# Fitting a minibinder to Sigma-70 region 4

How does a small protein grip a helical surface where greasy side chains lie among amides and charges? It has to cover the nonpolar groups while giving partners to the polar groups it takes out of water. That is the problem posed by this site on region 4 of Sigma-70 from Weissella.

The target sequence: MKRAEQLIKDYFNGRLDVNIKCSKLQMEYLKTDDDTKLKAYEAQKTAVDEVLSTLTPVQLQAITMHDKDNMTWQDISDKLGVKRYVLEDLKSKLLKGLNARLEA

The starting binder, 78 residues long: QSKIPALLAGMPPGTARTVENLLKAVAKQEGMTVQEMYHDPKMSDKVIFSKIIDWMQENDATRKMIDAMAKLRAGLQQ

Backbone model:
């Protein structure tokens, strides 16, 4: 739960992309074929891309408003006309799906 | 002898300051000053560069930091 939740935050705030660029810079300077760290970050990004791809446009909008724009579930509920507990359940299912991909 | 001080002298001041702050962060993590780090036989320019990248990946690195490190890499690889 904490790992998957943090990964979604890192995905939306650009930190995961920074980590990928950092790994590439390091490999370029060291002139190494060791891409273990790069592949791990890329797999994390792919896992998030995949779970987000399962969402409807409205569901993706809600997740983005919460995890990228830092809106509360109550604010999102008010704006989208979707009950708060439906949004919280969506997030819980998203986290479970992401965690299952990370455990694999 | 580290090439990094000379490369910083040739950088725009904002870029140099960004790299200097990263060097200070790594030096603090290693329990030494930046000057001690430049002269430590265990702290080659390759090691210093790698430790800066590792620090950035464990902290809230910015786009400015990435751009500054790309310039440092280019200078180190000549």
């Amino acid at each position: 739960m904490k790992r998957a939740e943090q990964l979604i935050k890192d995905y939306f705030n650009g930190r995961l992309d920074v980590n990928i660029k950092c790994s590439k810079l390091q490999m370029e300077y060291l002139k190494t074929d060791d891409d273990t760290k790069l592949k791990a970050y890329e797999a994390q990004k792919t896992a998030v891309d995949e779970v987000l791809s399962t969402l409807t446009p409205v569901q993706l909008q809600a997740i983005t408003m919460h995890d990228k724009d830092n809106m509360t579930w109550q604010d999102i509920s008010d704006k989208l006309g979707v009950k708060r507990y439906v949004l919280e359940d969506l997030k819980s299912k998203l986290l479970k799906g992401l965690n299952a991909r990370l455990e694999a | 002898q580290s090439k990094i001080p000379a490369l910083l002298a040739g950088m725009p001041p904002g870029t140099a300051r960004t790299v200097e702050n990263l060097l200070k962060a790594v030096a603090k993590q290693e329990g030494m000053t930046v000057q001690e780090m430049y002269h430590d036989p265990k702290m080659s320019d390759k090691v210093i560069f790698s430790k800066i990248i590792d620090w950035m990946q464990e902290n809230d690195a910015t786009r400015k930091m990435i751009d500054a490190m790309a310039k440092l890499r280019a200078g180190l690889q000549q």

All structures and effects here come from computation rather than experiment. Every mutation is in the binder, and each variant is compared with the parent sequence, meaning the best design so far.

## The contact face of helices 4 and 5

Binder Gln57, on helix 4, hydrogen-bonds to the target's Ser23, Lys37 and Asn19 backbone and rests against Cys22 and Tyr41. Binder Met69, on helix 5, grazes target Leu25. Would you agree that Gln57 to Tyr with Met69 to Pro makes a better binder?

The prediction disagrees: binding is far worse, and no reliable complex emerges. The ring may not fit the glutamine's site, and proline may disrupt helix 5.

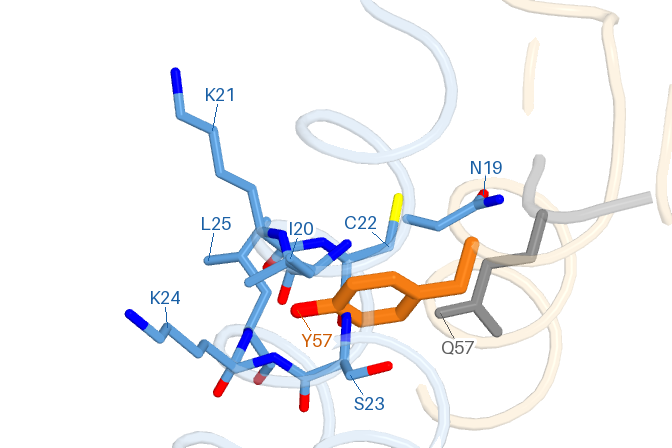
Gln57 to Tyr, overlaid on the parent's pose beside target Asn19 through Leu25, with the old side chain gray, the new one orange and target residues blue. The close-ups each come from a single predicted structure, whose polar contacts are dashed; only those that persist from model to model count as bonds in the text.

Binder Leu76 lies against target Tyr29, which binder Asp45 only brushes. Does Asp45 to Phe with Leu76 to Ile impair binding?

Yes, predicted binding is badly impaired. The binder cannot be placed with confidence, so crowding around Tyr29 is only a guess.

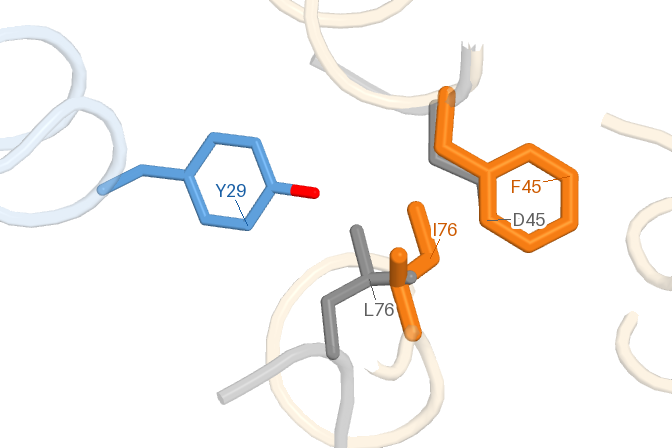
Leu76 to Ile and Asp45 to Phe around target Tyr29.

Binder Asp54 hydrogen-bonds to target Gln26 and forms a salt bridge with target Lys37, a partner it shares with Gln57. Is Asp54 to Lys with Gln57 to Phe worse than the parent sequence?

Yes, it is computed to be far worse, with no dependable pose. Lysine would face a like charge, and phenylalanine cannot supply the amide's hydrogen bonds. Either could be responsible.

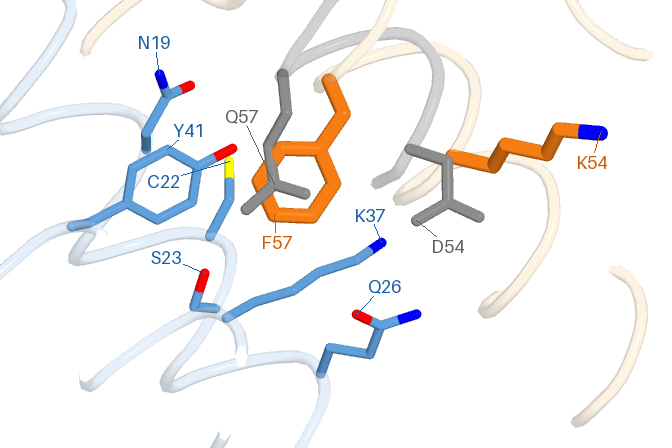
Gln57 to Phe and Asp54 to Lys near target Ser23, Gln26 and Lys37.

On helix 5, Ile66 contacts the target's Val18, Lys21 and Cys22. What is the likely effect of Ile66 to Ala?

A large predicted gain, and this variant becomes the parent sequence. Alanine keeps only the Lys21 contact, but binder Asp67 now forms a salt bridge with that lysine, binder Ala70 meets target Leu25, and binder Arg63 no longer sits near the lysine's like charge. The smaller side chain probably lets the helix settle more comfortably.

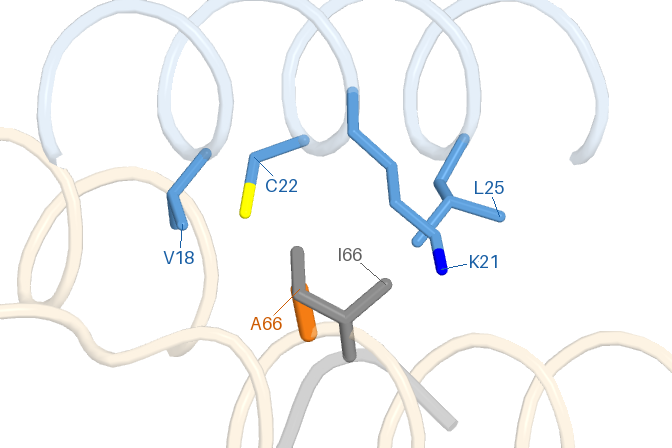
Ile66 to Ala among target Val18, Lys21, Cys22 and Leu25.

Binder Phe49 now covers target Leu25 and Tyr29, while Ser50 skims target Gln26 and Leu30. Does Phe49 to Asn with Ser50 to Thr help or hurt?

It hurts greatly in the model, which finds no convincing complex. Lost aromatic packing is a plausible cause, though threonine's extra methyl could also interfere.

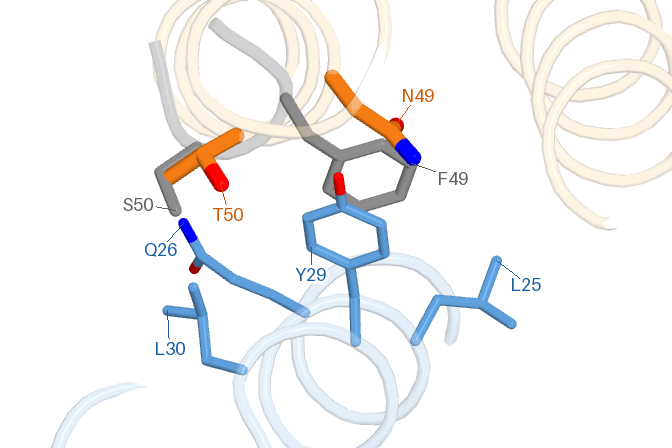
Phe49 to Asn and Ser50 to Thr facing target Leu25, Gln26, Tyr29 and Leu30.

Binder Ile53 sits against target Cys22 and Gln26, and Asp67 pairs with target Lys21. Suppose someone claims that Ile53 to Tyr with Asp67 to Leu binds better. Do you agree?

The calculation says it binds far worse and leaves its placement uncertain. Tyrosine may be too large here, and leucine cannot keep the salt bridge.

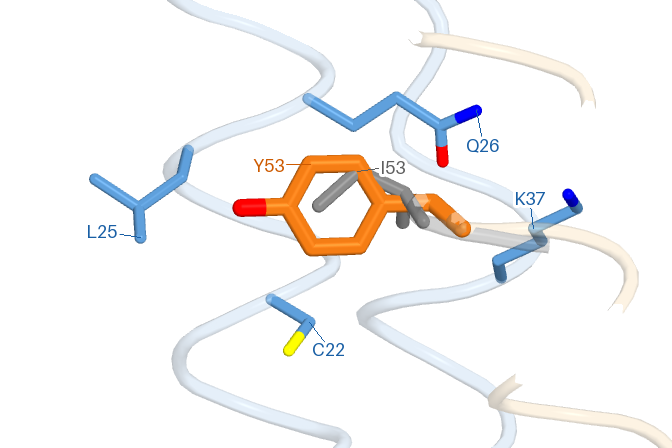
Ile53 to Tyr beside target Cys22, Leu25, Gln26 and Lys37.

## Helix 5 and the loop before it

Binder Gln77 touches target Tyr29 and hydrogen-bonds to the backbone of target Glu28. Does Gln77 to Tyr, together with Asp67 to Glu at the Lys21 salt bridge, impair binding?

Yes, severely, by prediction. Glu67 hardly reaches the lysine, and Tyr77 trades the glutamine's contacts for target Lys31. Keeping a charge evidently need not keep a salt bridge, although either mutation could explain the loss.

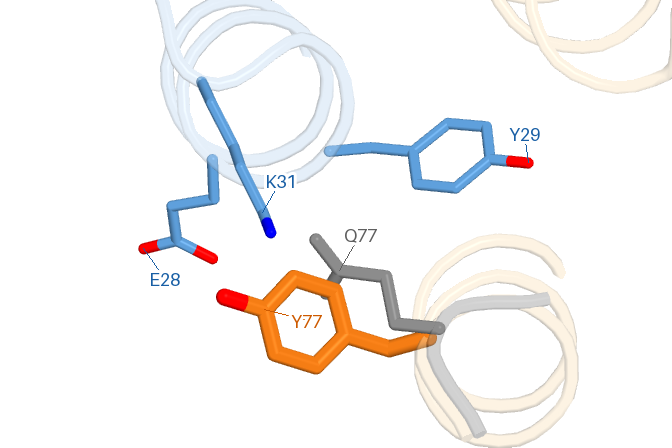
Gln77 to Tyr near target Glu28, Tyr29 and Lys31.

Binder Gln35, on helix 3, has no lasting target contact, and Ala61 in the loop grazes target Arg15 and Val18. Is Gln35 to Lys with Ala61 to Pro worse at binding?

No, predicted binding is comparable, and the parent sequence stays. Pro61 leans on Val18 and binder Ser50 gains a backbone hydrogen bond with target Gln26, but these additions bring no clear benefit.

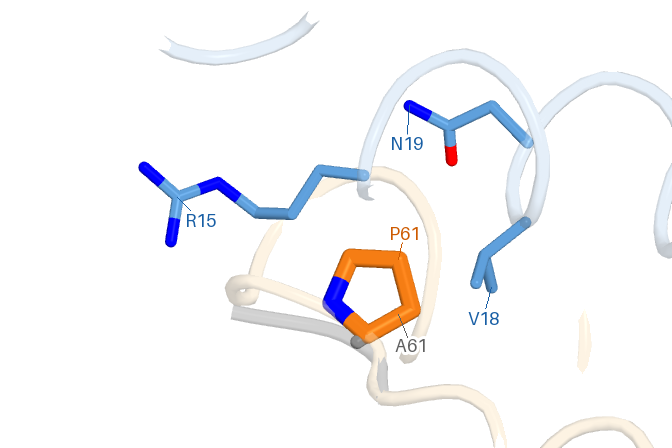
Ala61 to Pro beside target Arg15, Val18 and Asn19.

In the same loop, Asp60 forms a salt bridge with target Arg15, while Leu7 on helix 1 makes no steady contact with the target. What should we expect from Leu7 to Val with Asp60 to Gly?

A gain in computed binding, so both are carried forward. Val7 stays off the interface, Gly60 scarcely meets Arg15, and Ser50 gains a backbone hydrogen bond with target Gln26. Yet binder Met56 leaves target Cys22, Gln77 loses its hydrogen bond, and Arg63 again approaches target Lys21. Glycine may relax the loop, but the contacts alone do not explain the gain.

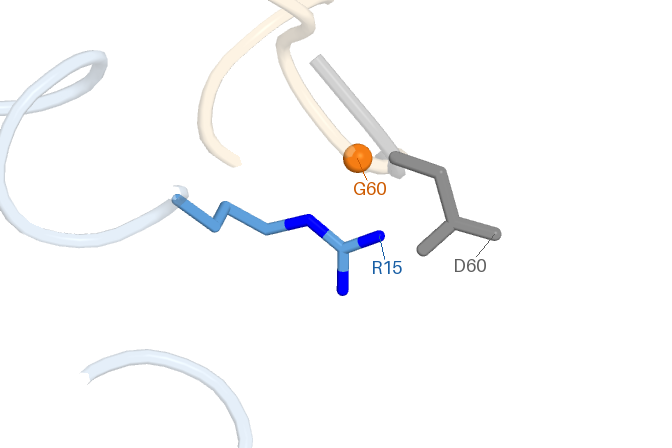
Asp60 to Gly opposite target Arg15.

## The polar center and the Tyr29 flank

Binder Gln57 still holds its hydrogen bonds to target Asn19, Ser23 and Lys37. Does Gln57 to Ile, on its own, help or hurt?

It hurts, with a large predicted loss. Isoleucine still fits against the target's Asn19, Cys22 and Tyr41 but makes none of those bonds, which suggests that packing cannot substitute for the amide.

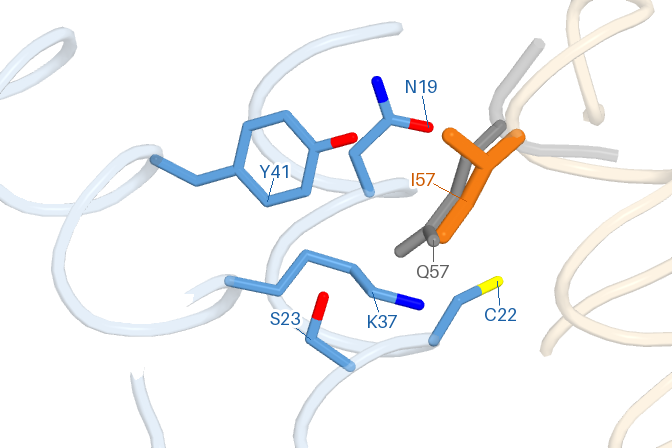
Gln57 to Ile among target Asn19, Cys22, Ser23, Lys37 and Tyr41.

Binder Ser50 hydrogen-bonds to target Gln26, and Asp45 lies at the fringe of target Tyr29. Would you accept that Asp45 to Trp with Ser50 to Leu improves binding?

The model says otherwise: it is far worse and has no trustworthy pose. Leucine removes the serine hydroxyl, and either larger side chain might obstruct the approach of helix 4.

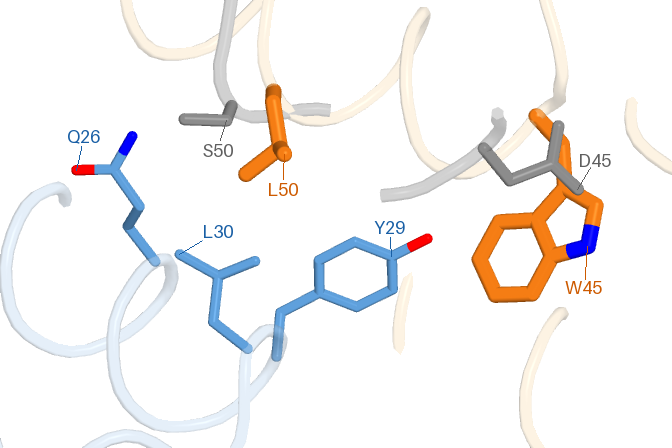
Ser50 to Leu and Asp45 to Trp near target Gln26, Tyr29 and Leu30.

Binder Arg73 lies along target Leu25 and Tyr29. Does Arg73 to Tyr impair binding?

No, predicted binding is left about intact, and the parent sequence is kept. Tyrosine contacts both residues plus target Glu28, while Gln57 slips off target Cys22 and Gln77 off Tyr29. The gains and losses may cancel.

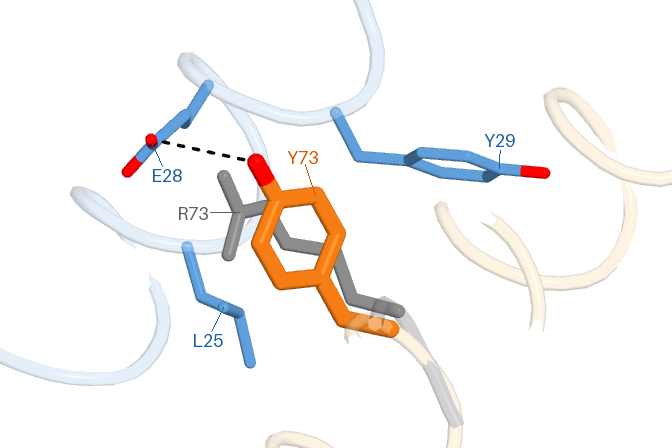
Arg73 to Tyr against target Leu25, Glu28 and Tyr29.

Binder Gln77 rests on target Tyr29, well apart from the hydrogen bonds of Gln57. Is a variant with Gln57 to Leu and Gln77 to Tyr a worse binder?

Yes, far worse by computation. Leu57 keeps only packing with target Asn19 and Tyr41, and Tyr77 just brushes target Lys31. A new contact between Ser50 and target Leu30 apparently cannot offset the lost hydrogen bonds and packing.

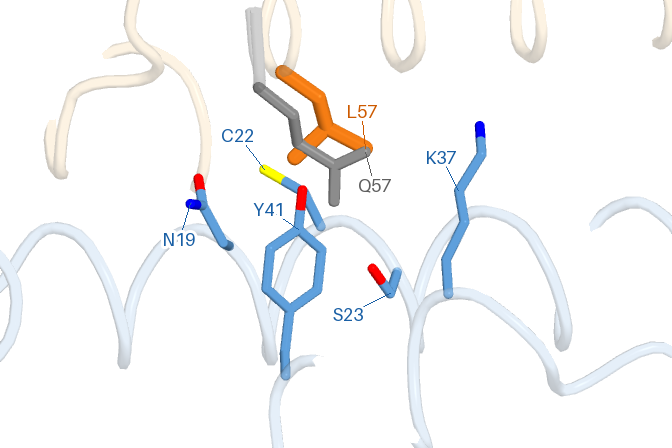
Gln57 to Leu facing target Asn19, Ser23, Lys37 and Tyr41.

Binder Ala61 lightly touches target Arg15, Val18 and Asn19, and Ala70 sits on target Leu25. What is the likely effect of Ala61 to Glu with Ala70 to Gly?

A large loss is predicted. Glu61 contacts Val18 and Asn19 and hydrogen-bonds to the latter's backbone, but Gln57 loses its packing there, and Gly70 hardly reaches Leu25. Glutamate may disturb Gln57, or glycine may loosen helix 5.

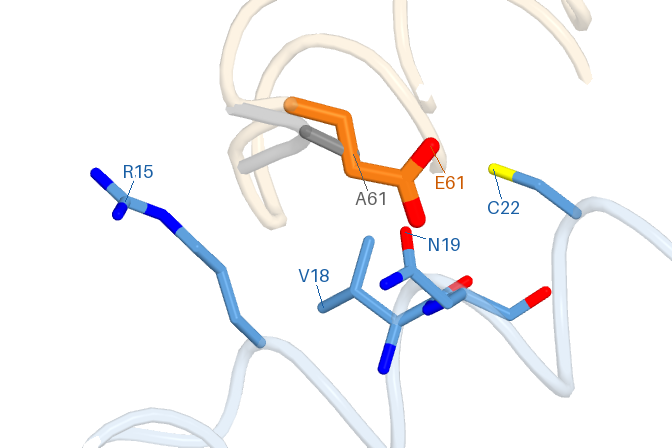
Ala61 to Glu near target Arg15, Val18, Asn19 and Cys22.

Binder Asp45 makes only glancing contact with target Tyr29. Does Asp45 to Thr help or hurt?

Neither, in the prediction, so aspartate stays. Threonine is just as peripheral, although Ser50 picks up target Leu30. Position 45 seems to contribute little directly.

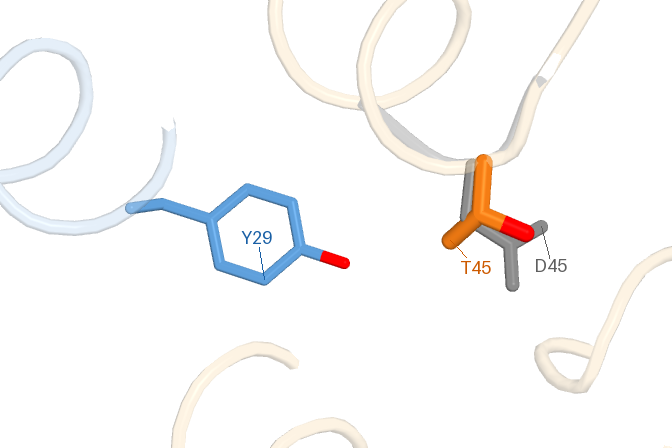
Asp45 to Thr beside target Tyr29.

Now pair Asp45 to Leu, at that same edge, with Gln57 to Met, which replaces the partner of target Asn19, Ser23 and Lys37. Is it fair to call this a better binder?

No, it is expected to bind worse. Leu45 remains marginal, Ser50 again meets target Leu30, and Met57 lies against target Cys22 and Tyr41 without hydrogen bonds. Its unbranched, glutamine-like shape may explain why the loss is milder than with other replacements at 57.

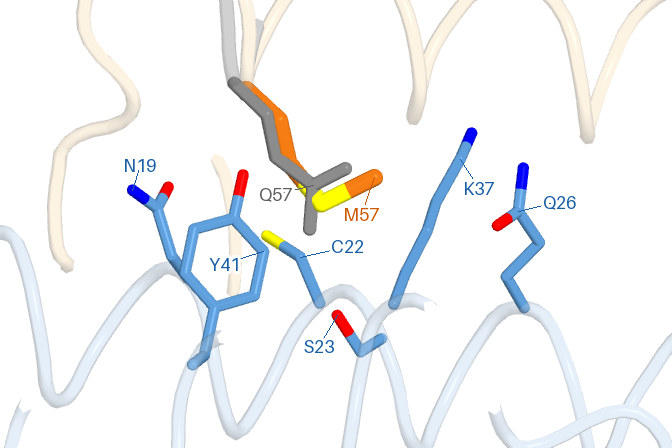
Gln57 to Met among target Asn19, Cys22, Ser23, Lys37 and Tyr41.

Binder Gly10, on helix 1, has no regular target contact, and Arg73 covers target Leu25 and Tyr29. Does Gly10 to Lys with Arg73 to Lys impair binding?

No, it improves predicted binding, and both mutations enter the parent sequence. Lys73 gives up Leu25, keeps Tyr29 and forms a salt bridge with target Glu28, a pairing that arginine made in the starting binder but had since lost. That bridge is the likeliest reason, though Lys10, still off the interface, could act indirectly.

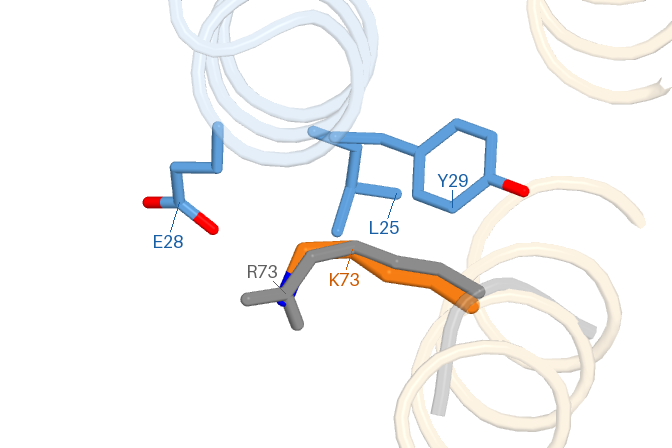
Arg73 to Lys near target Leu25, Glu28 and Tyr29.

In this parent, Gln57 again links target Asn19, Ser23 and Lys37. Is the Gln57 to Val variant worse at binding?

Yes, the modelled loss is large. Valine contacts only Asn19. Target Gln26 loses its hydrogen bond with binder Asp54 and its backbone bond with Ser50, and Arg63 leaves target Val18. The short nonpolar side chain seems to unsettle neighboring contacts too.

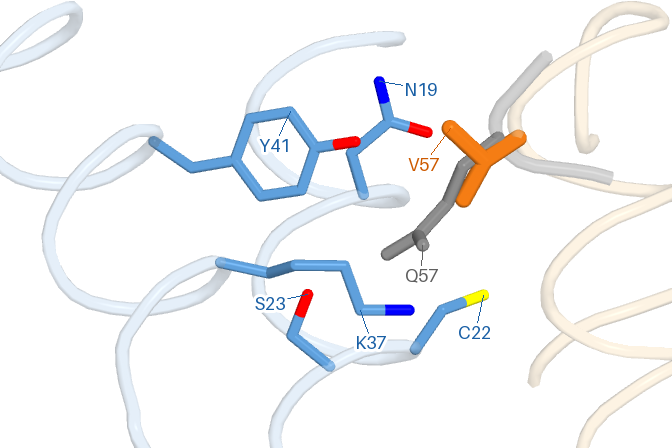
Gln57 to Val facing target Asn19, Cys22, Ser23, Lys37 and Tyr41.

Binder Leu76 still rests on target Tyr29. What would you expect from Leu76 to Val combined with Gln57 to Val in the polar center?

A large drop in predicted binding. Val76 maintains the Tyr29 contact while Val57 again reaches only target Asn19, so the missing glutamine is probably the main cause.

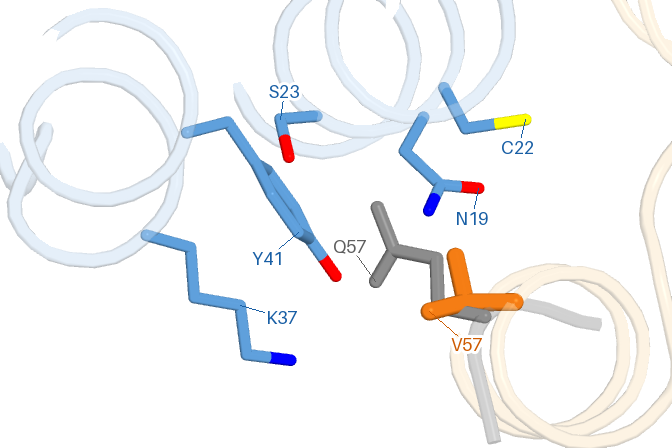
Gln57 to Val in the double variant, beside target Asn19, Ser23, Lys37 and Tyr41.

## The whole interface

The best design carries Leu7 to Val, Gly10 to Lys, Asp60 to Gly, Ile66 to Ala and Arg73 to Lys. It is predicted to bind far better than the starting binder, with a confidently modelled interface.

Its sequence: QSKIPAVLAKMPPGTARTVENLLKAVAKQEGMTVQEMYHDPKMSDKVIFSKIIDWMQENGATRKMADAMAKLKAGLQQ

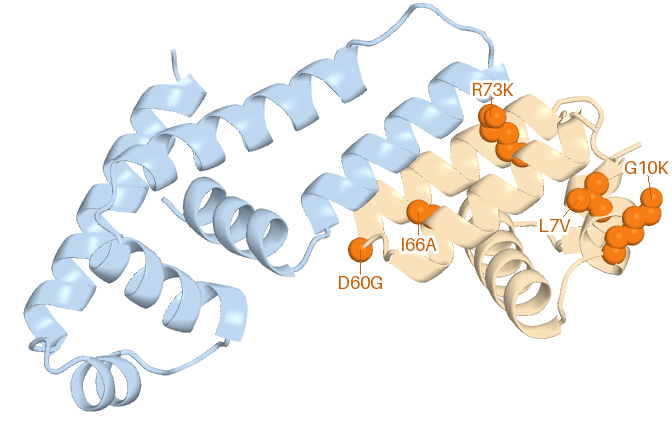
The final complex, with the target pale blue, the binder pale orange and side chains that differ from the start as orange spheres.

So what does this target want? On binder helix 4, the predictions favor glutamine at 57, whose amide reaches target Asn19, Ser23 and Lys37. Beside it, Ser50 and Asp54 satisfy target Gln26, Asp54 pairs with Lys37, and Ile53 covers target Cys22. Binder Lys46, Phe49, Leu76 and Gln77 supply packing around target Tyr29.

On helix 5, the predictions favor a small alanine at 66, the only gain traced to a single mutation. They also favor designs with Ala70 against target Leu25 and with complementary charges of suitable reach: Asp67 for target Lys21 and Lys73 for target Glu28. The loop can do without its salt bridge to target Arg15.

Above all, they argue against nonpolar or aromatic replacements at 57. Extra bulk at 50 or 53, loss of the ring at 49, aromatics at 45 or 77, a positive charge at 54, and proline or glycine within helix 5 also look unfavorable, though each appears only alongside another mutation.